The target is a DUF47 family protein from Archaeoglobus sp.: MKANERLADAFSLLDLSERLLDEIETAPLGELPRIISLLKKNVRDAKALINDAEAELDNVVKESARREVEDLVIYDEWAGRNEELLKEISKINKSL

The starting binder is a nanobody of 112 residues: EVQLVESGGGLVQAGGSLRLSCVASGITIDKRPMAWYRQPPGNERDWVATILPYSTRYADSVKGRFTVSRDNAKNTLYLQMNSLEPEDTATYYCWDWDSNIWGQGTLVTVSS

Backbone model:
């Protein structure tokens, strides 16, 4: 299940939760435990879907950042290997 | 006008299976949040299952035994009930969240 699909289902559960809150305003007292129980379940399930979507997106971001760091390390290693050459070029330029 | 019509109820022995149908008219059920509820004799209506755009949710008492699904071509919501128990005896209702419309119900009786 993709992150965007998890978020869509979470929003549907939150929409239902808003309707359950409206129902509380006119519901008989005997119905309140049933309505509150379902409301709690819907909120918990929506939070779980959001957390799972966030974890999936966070992994994508971490992988992208890891690749960027690897590229910088490769560049830094190249620069270190060529540092002595650059210093020798600089010495030659100063004698001229 | 939105209408929901349930069918497929009947008498079944414990351990048996039934499939309930809810035919919708006036709405298109694709990706629409809908639910099944049941009312045991002499008791209040209880939530059974919800179908969301991309997933389904179940009451703990039916999880693993019941499956909700939809057939968009027939505009029909299904409840597949397996491993039925006498406690599953109830009138089962289809419900549409957006319209707040209920069906008339279909009776399921599970004998021991």
């Amino acid at each position: 299940m993709k992150a965007n699909e998890r978020l869509a289902d979470a929003f549907s559960l939150l929409d239902l939760s808003e309707r359950l809150l409206d129902e509380i305003e006119t519901a008989p007292l005997g119905e309140l435990p049933r309505i509150i129980s379902l409301l709690k379940k819907n909120v918990r399930d929506a939070k779980a879907l959001i957390n799972d979507a966030e974890a999936e997106l966070d992994n994508v971001v971490k992988e992208s950042a890891r690749r960027e760091v690897e590229d910088l390390v490769i560049y830094d290693e190249w620069a270190g290997r060529n540092e002595e050459l650059l210093k020798e070029i600089s010495k030659i330029n100063k004698s001229l | 006008e939105v209408q929901l019509v349930e069918s497929g109820g009947g008498l079944v022995q414990a351990g048996g299976s039934l499939r309930l149908s809810c035919v919708a008219s006036g709405i298109t059920i694709d990706k629409r949040p809908m639910a099944w509820y049941r009312q045991p004799p002499g008791n209040e209506r209880d939530w059974v299952a919800t179908i969301l755009p991309y997933s389904t949710r179940y009451a703990d008492s039916v999880k693993g035994r019941f499956t909700v699904s939809r057939d968009n071509a027939k505009n029909t919501l299904y409840l597949q009930m397996n491993s039925l128990e006498p406690e599953d005896t109830a009138t089962y209702y289809c419900w549409d969240w957006d319209s707040n419309i209920w069906g008339q119900g279909t009776l399921v009786t599970v004998s021991s």

The site is almost entirely helical. One stretch of the target presents L13 and L16 among the charged E5, D9, D15 and R19, and another presents L38, K41 and D45. The nanobody's CDR2 loop gathers around target D9, with L52, Y54 and S55 all in contact, while R57 reaches across to target D45. From CDR3, W95 and W97 rest on target L16, and framework W47 lies against target L38 and K41. Residues are numbered sequentially along each chain, without an antibody numbering scheme.

All structures and binding effects described here are computed, and none has been checked by experiment.

What happens when the binder's CDR2 takes Y54N and Y58V? The predicted effect is strongly negative, and the variant cannot be placed reliably on the target. The Y54 ring normally covers target M1, E5, A8 and D9, whereas Y58 only grazes target K41. Losing the broad surface at position 54 seems the likelier cause, though the pair does not separate the two replacements.

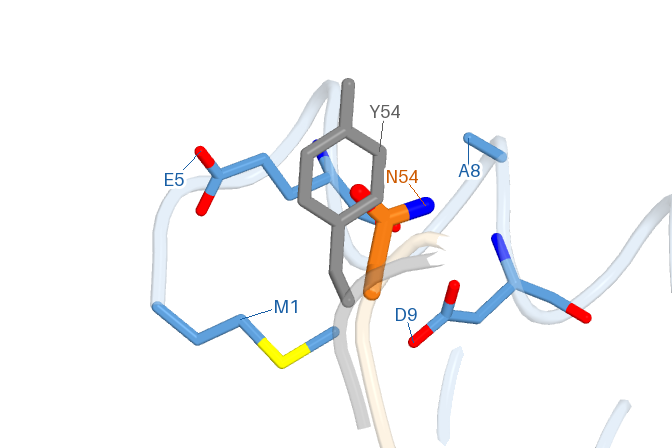
Y54N beside target M1, E5, A8 and D9, with the variant laid onto the earlier pose, the old side chain in gray, the new one in orange and target residues in blue. Here and below, any dashes link polar atoms that lie close in one sampled model; the text follows the consensus of the predictions, so the two can differ.

How do L52I and R57K compare with the starting design? Predicted binding is about the same. Isoleucine keeps leucine's contacts with target D9 and L13 and adds S12, while lysine forms a salt bridge with target D45. Elsewhere, binder P33 meets target L16 and binder W97 gains a hydrogen bond to the backbone of target D15. These extra contacts bring no clear advantage, so the starting design stays.

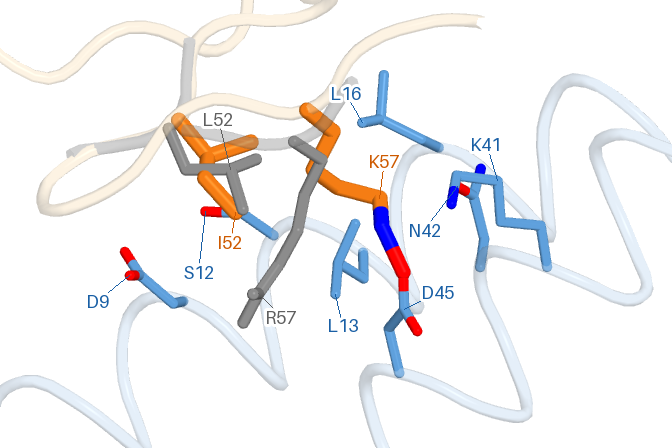
L52I and R57K with nearby target residues, including D9, S12, L13 and D45.

What about tyrosines in CDR1 and CDR2, through P33Y and L52Y? This is a much poorer predicted binder, with no dependable bound arrangement. Binder P33 originally just brushes target S12, and L52 fits against target D9 and L13. Two large rings may be more than this space can hold, and removing proline could also change the shape of CDR1.

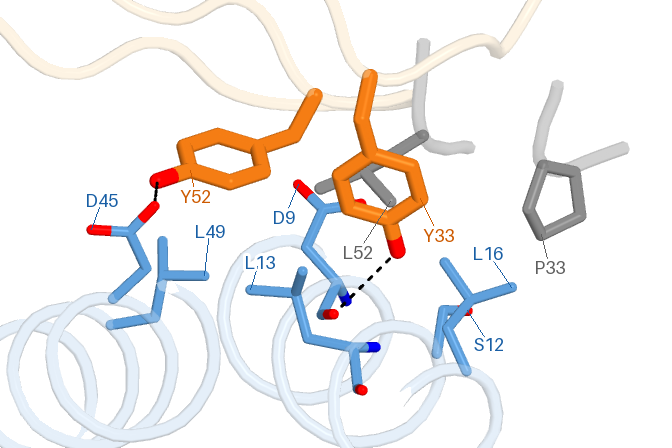
L52Y and P33Y with target residues including D9, S12, L13 and L16.

How does Y54N fare when its partner is D98Y in CDR3? The predicted effect is again strongly negative, and the binding position is uncertain. Binder D98 has only a marginal contact with target R19 to lose. Two variants with different partners now share both Y54N and a large decline, which strengthens the inference that a small amide cannot stand in for the tyrosine ring.

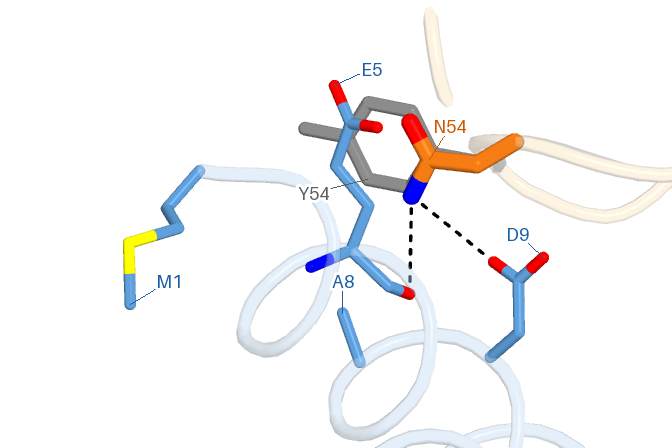
Y54N next to target M1, E5, A8 and D9.

Do P53N and D98R make a difference? The predicted effect is neutral, and neither is kept. In CDR2, proline's faint contact with target D9 and S12 gives way to an asparagine that touches target A8, hydrogen-bonds to S12 and makes a backbone hydrogen bond with D9. Binder R98 finds no lasting partner. The new bonds may do little more than repay the cost of taking polar groups out of water.

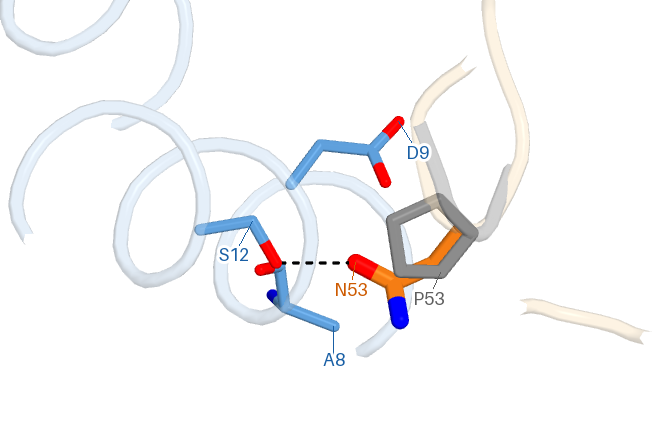
P53N with target A8, D9 and S12.

What follows from S55T and R57N, both in CDR2? The variant is a far poorer predicted binder and has no well-defined place on the target. In the starting design, S55 touches target M1 and holds target D9 through side-chain and backbone hydrogen bonds, while R57 lies against target D45. Threonine's branch next to the backbone might disturb the first site, or asparagine might be too short for the second.

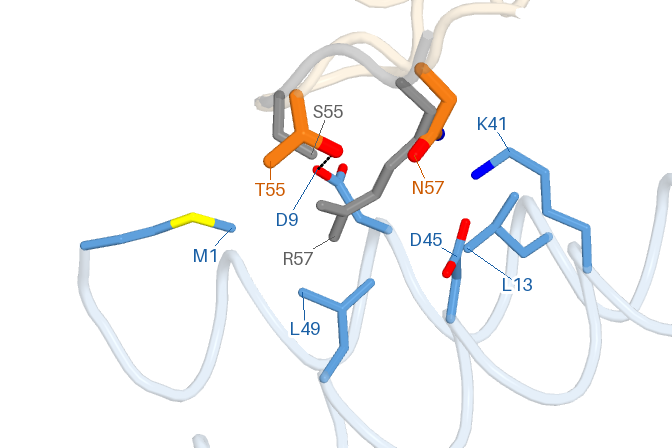
S55T and R57N with target residues including M1, D9, K41 and D45.

How does the binder respond to L52E with S99T? The predicted effect is strongly negative, and the model cannot settle on a complex. S99 in CDR3 has no persistent target contact, which directs suspicion to position 52. Glutamate there would put a negative charge beside target D9 and take a hydrophobic partner away from target L13.

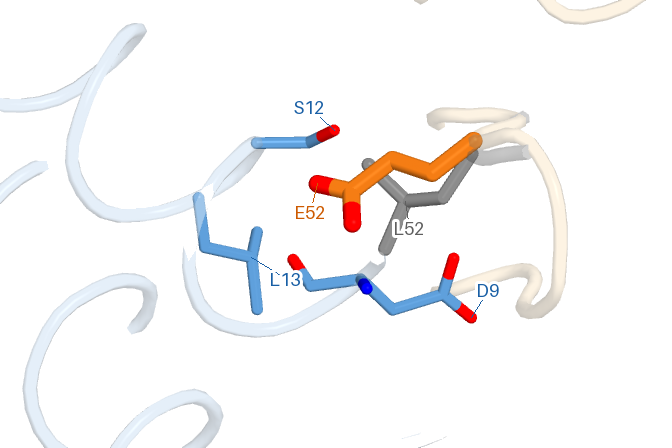
L52E, laid onto the earlier pose, beside target D9, S12 and L13.

What do the neighboring replacements R57Q and Y58N do? They make a better predicted binder. Where arginine simply leans on target D45, glutamine hydrogen-bonds to both N42 and D45 of the target. Its amide can donate and accept hydrogen bonds, which plausibly suits this polar pair. Position 58 still only grazes target K41, but framework K63 no longer sits near that lysine, possibly easing repulsion between like charges. Both replacements carry forward into the best design so far.

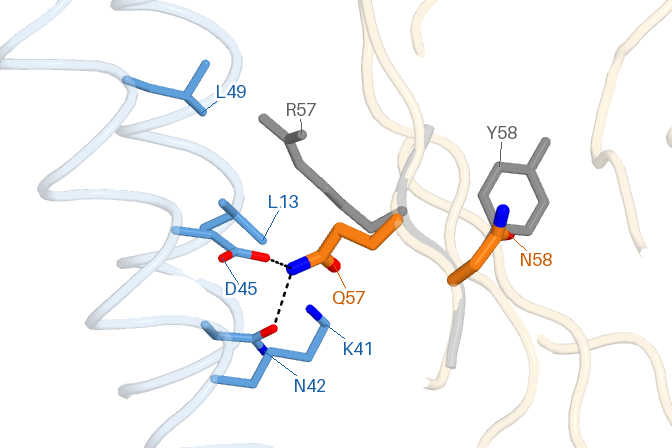
R57Q and Y58N with target residues including K41, N42 and D45.

On this new background, what is the effect of L52F and Y54W? Predicted binding falls sharply, and no trustworthy arrangement emerges. Both replacements enlarge side chains that already sit against target D9, with L52 also meeting target L13 and Y54 meeting target E5 and A8. Hydrophobic or aromatic character alone does not appear to be enough here, perhaps because the fit depends on shape.

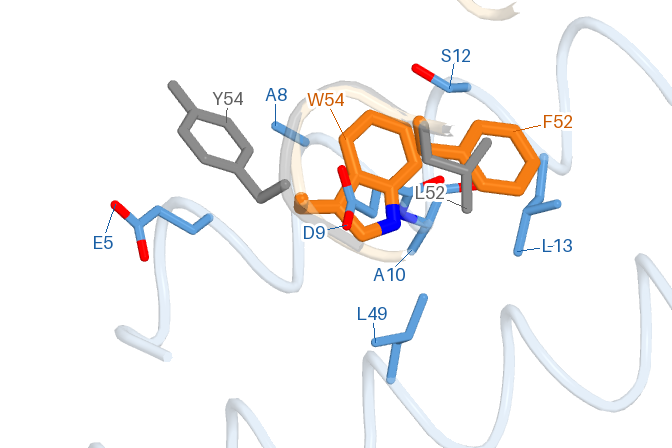
Y54W and L52F, laid onto the earlier pose, with target residues including E5, A8, D9 and L13.

What comes of pairing S55N in CDR2 with W97F in CDR3? The predicted effect is positive, and this variant becomes the best design so far. Phenylalanine preserves what tryptophan does at this stage, lying against target D15, L16 and R19 with a backbone hydrogen bond to R19. Binder N55 keeps the backbone bond to target D9 but loses serine's additional one. Meanwhile binder P53 settles against target D9 and S12, and Q57 against target K41. The gain may reflect a small reseating of the interface, and neither replacement can claim it alone.

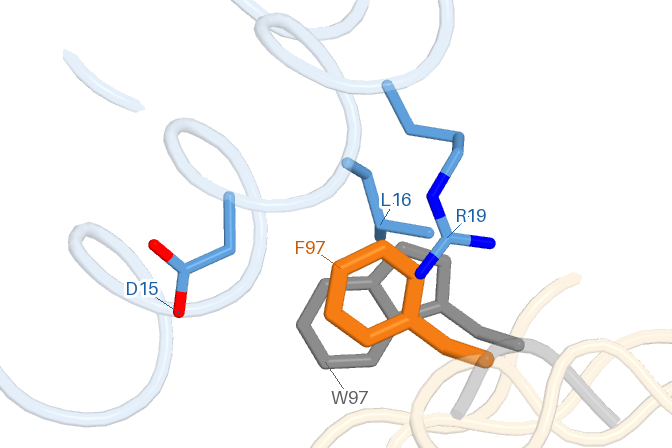
W97F against target D15, L16 and R19.

What if P33V is introduced while N55S restores the serine? The result is a better predicted binder, and both replacements are kept. Proline at 33 only skims target S12, whereas valine reaches target L16, joining binder W95 and F97 around that hydrophobic side chain. S55 recovers its extra hydrogen bond to target D9 and touches target M1. Binder Q57 also gains contact with target L13, although P53 loses its recent contacts. Better cover for the leucine and fuller bonding to the aspartate could both contribute.

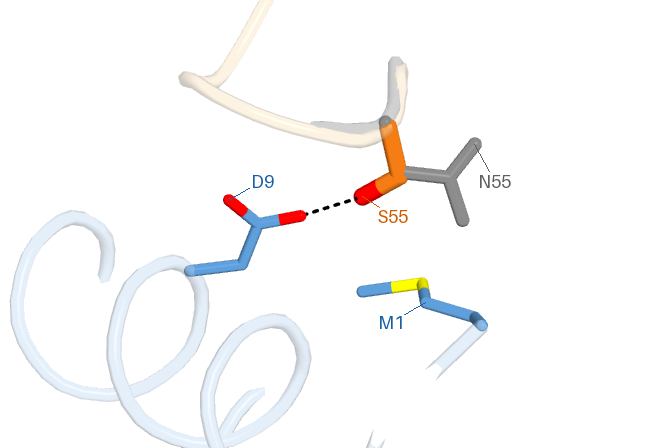
N55S beside target M1 and D9.

How do the polar replacements V33E and F97Q fare? Their predicted effect is strongly negative. Binder E33 leaves target L16 and hydrogen-bonds to target S12, with its charge close to the equally negative target D15. Binder Q97 keeps the L16 contact and the backbone bond to target R19, but no longer lies along D15 and R19. A salt bridge from framework D46 to target R34 disappears too. Reduced nonpolar contact and less favorable charge pairing probably outweigh the new hydrogen bond.

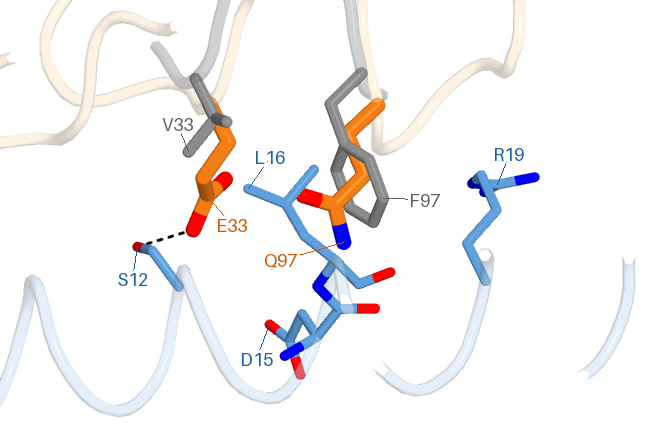
F97Q and V33E with target S12, D15, L16 and R19.

And L52I with F97L, which keeps both positions hydrophobic? This variant is a poorer predicted binder. Leucine at 97 reaches the same target residues as phenylalanine, and isoleucine at 52 again adds target S12. Binder V33 and N100 gain contacts with target S12 and R19 respectively, while framework D46 fits less closely against target R34. The contacts do not readily explain the decline. Since L52I appeared earlier in a neutral pair, the loss of the flat ring at 97 is a reasonable suspect.

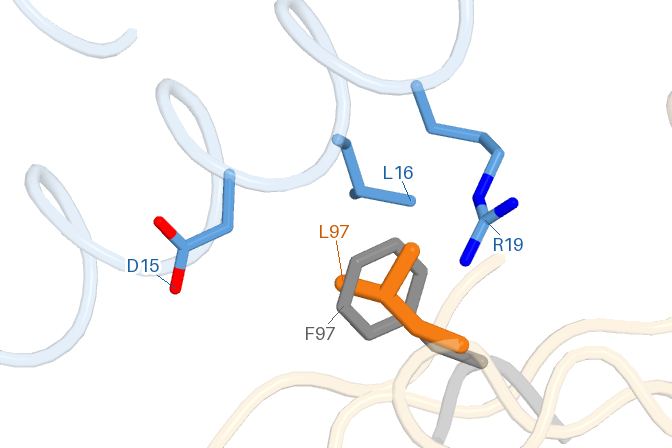
F97L against target D15, L16 and R19.

What happens with S55R and F97T? The predicted effect is negative by a large margin. Arginine trades serine's side-chain hydrogen bond for a salt bridge with target D9 and reaches target L49, but it also approaches the positively charged target R6. Threonine retains target L16 and the backbone bond while giving up the ring's contact along target D15 and R19. Binder Q57 loses target L13 as well. Whatever the salt bridge offers seems too little to offset these changes.

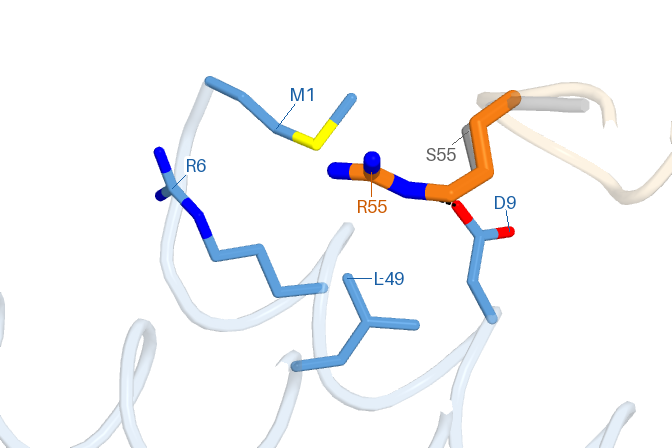
S55R among target M1, R6, D9 and L49.

Where do L52T and S55N leave the design? It becomes a much poorer predicted binder whose position on the target is unresolved. Asparagine at 55 was part of an earlier improvement, even without serine's extra bond to target D9, so L52T is the more likely problem. Threonine is shorter and more polar than leucine and may be unable to cover target L13.

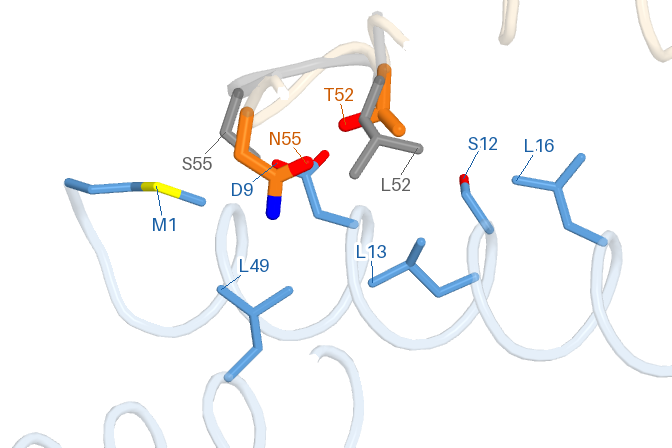
L52T and S55N, laid onto the earlier pose, with target residues including M1, D9 and L13.

What is the effect of two tyrosines, S55Y and F97Y? The variant is a poorer predicted binder than the best design so far. Binder Y97 keeps phenylalanine's contacts and adds a hydrogen bond to the backbone of target D15. Binder Y55 stretches to target D45 and L49 but gives up serine's side-chain bond to D9 and its contact with M1. Binder Q57 also loses target L13, and D46 loosens against target R34. A bulky residue at 55 may disturb the fit, although a cost from Y97 cannot be excluded.

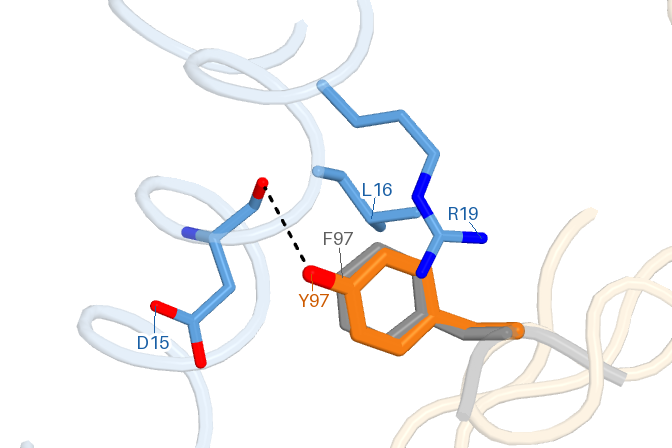
F97Y beside target D15, L16 and R19.

How does CDR2 respond to Y54M together with S55P? The predicted effect is strongly negative, with no reliable picture of the complex. Flexible methionine replaces the ring that rests on target E5, A8 and D9. Proline has neither serine's hydroxyl nor a backbone NH, so it would probably forfeit both hydrogen bonds to target D9. Either replacement could be enough to unseat the loop.

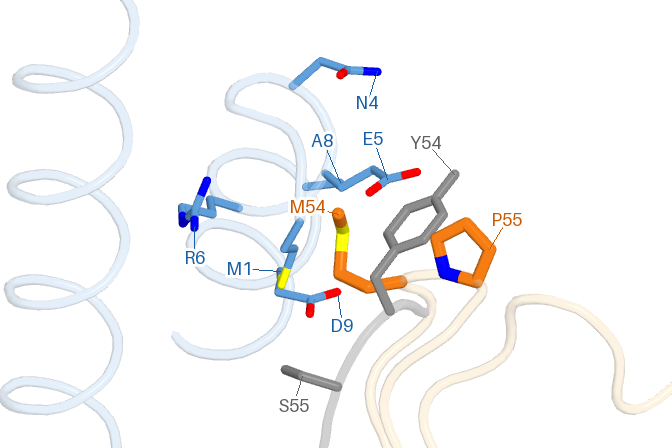
Y54M and S55P, laid onto the earlier pose, with target residues including M1, E5, A8 and D9.

What if P53V accompanies F97W, a return to tryptophan? The predicted effect is negative. Valine makes a backbone hydrogen bond with target D9, which proline only brushes, and tryptophan meets target D15, L16 and R19 just as phenylalanine does. No lost contact accounts for the result. Branched valine may alter the shape of CDR2, or phenylalanine may fit more neatly, which would agree with the earlier gain from the pair containing W97F.

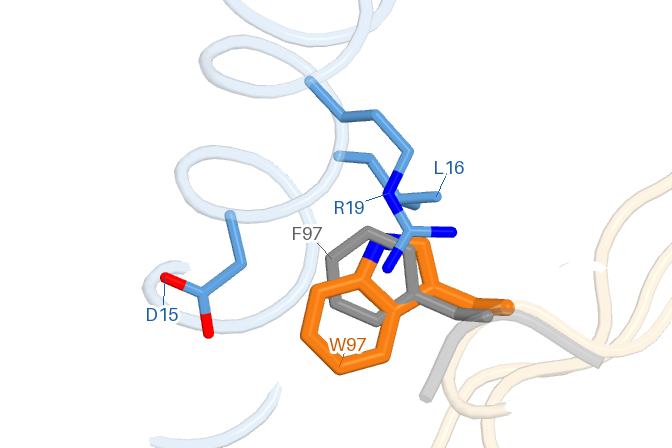
F97W against target D15, L16 and R19.

What do the charged replacements L52D and S55K bring? They give a far poorer predicted binder, whose placement on the target is in doubt. Aspartate at 52, like glutamate before it, would face the negative target D9 and deprive target L13 of a nonpolar neighbor. Lysine could in principle pair with D9, but it displaces the compact serine that already hydrogen-bonds there.

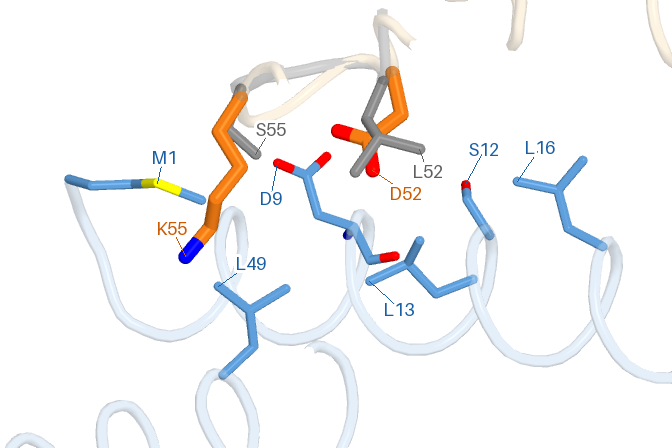
S55K and L52D, laid onto the earlier pose, with target residues including M1, D9 and L13.

The best design overall carries P33V, R57Q, Y58N and W97F. It is a far better predicted binder than the starting nanobody, and its interface is modeled with confidence.

Its sequence is: EVQLVESGGGLVQAGGSLRLSCVASGITIDKRVMAWYRQPPGNERDWVATILPYSTQNADSVKGRFTVSRDNAKNTLYLQMNSLEPEDTATYYCWDFDSNIWGQGTLVTVSS

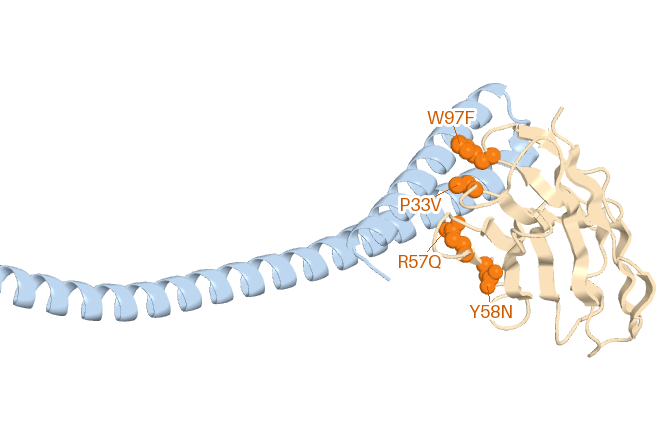
The whole final complex, with the target in pale blue, the binder in pale orange and the side chains that differ from the start as orange spheres.

For this target, the predictions favor a closely fitted CDR2 around target D9 and L13. That means leucine at binder position 52, with isoleucine apparently tolerated, tyrosine at 54 to cover target E5, A8 and D9, and a small hydrogen-bonding residue at 55, preferably serine. At 57 they favor glutamine, whose neutral amide reaches target N42 and D45. Around target L16 they favor nonpolar cover from valine at 33, the retained W95 and phenylalanine at 97, whose ring also lies along target D15 and R19. The unchanged framework completes the interface, with W47 on target L38 and K41, and E44 and D46 forming salt bridges to target R34.

The predictions disfavor variants with acidic, polar or aromatic residues at 52, substitutes for the tyrosine at 54, bulky, branched or proline residues at 55, glutamate or tyrosine at 33, and no ring at 97. Because replacements come in pairs, each of these preferences is an inference. Together they suggest that side-chain shape and cover for the target's leucines matter more here than an extra hydrogen bond or salt bridge.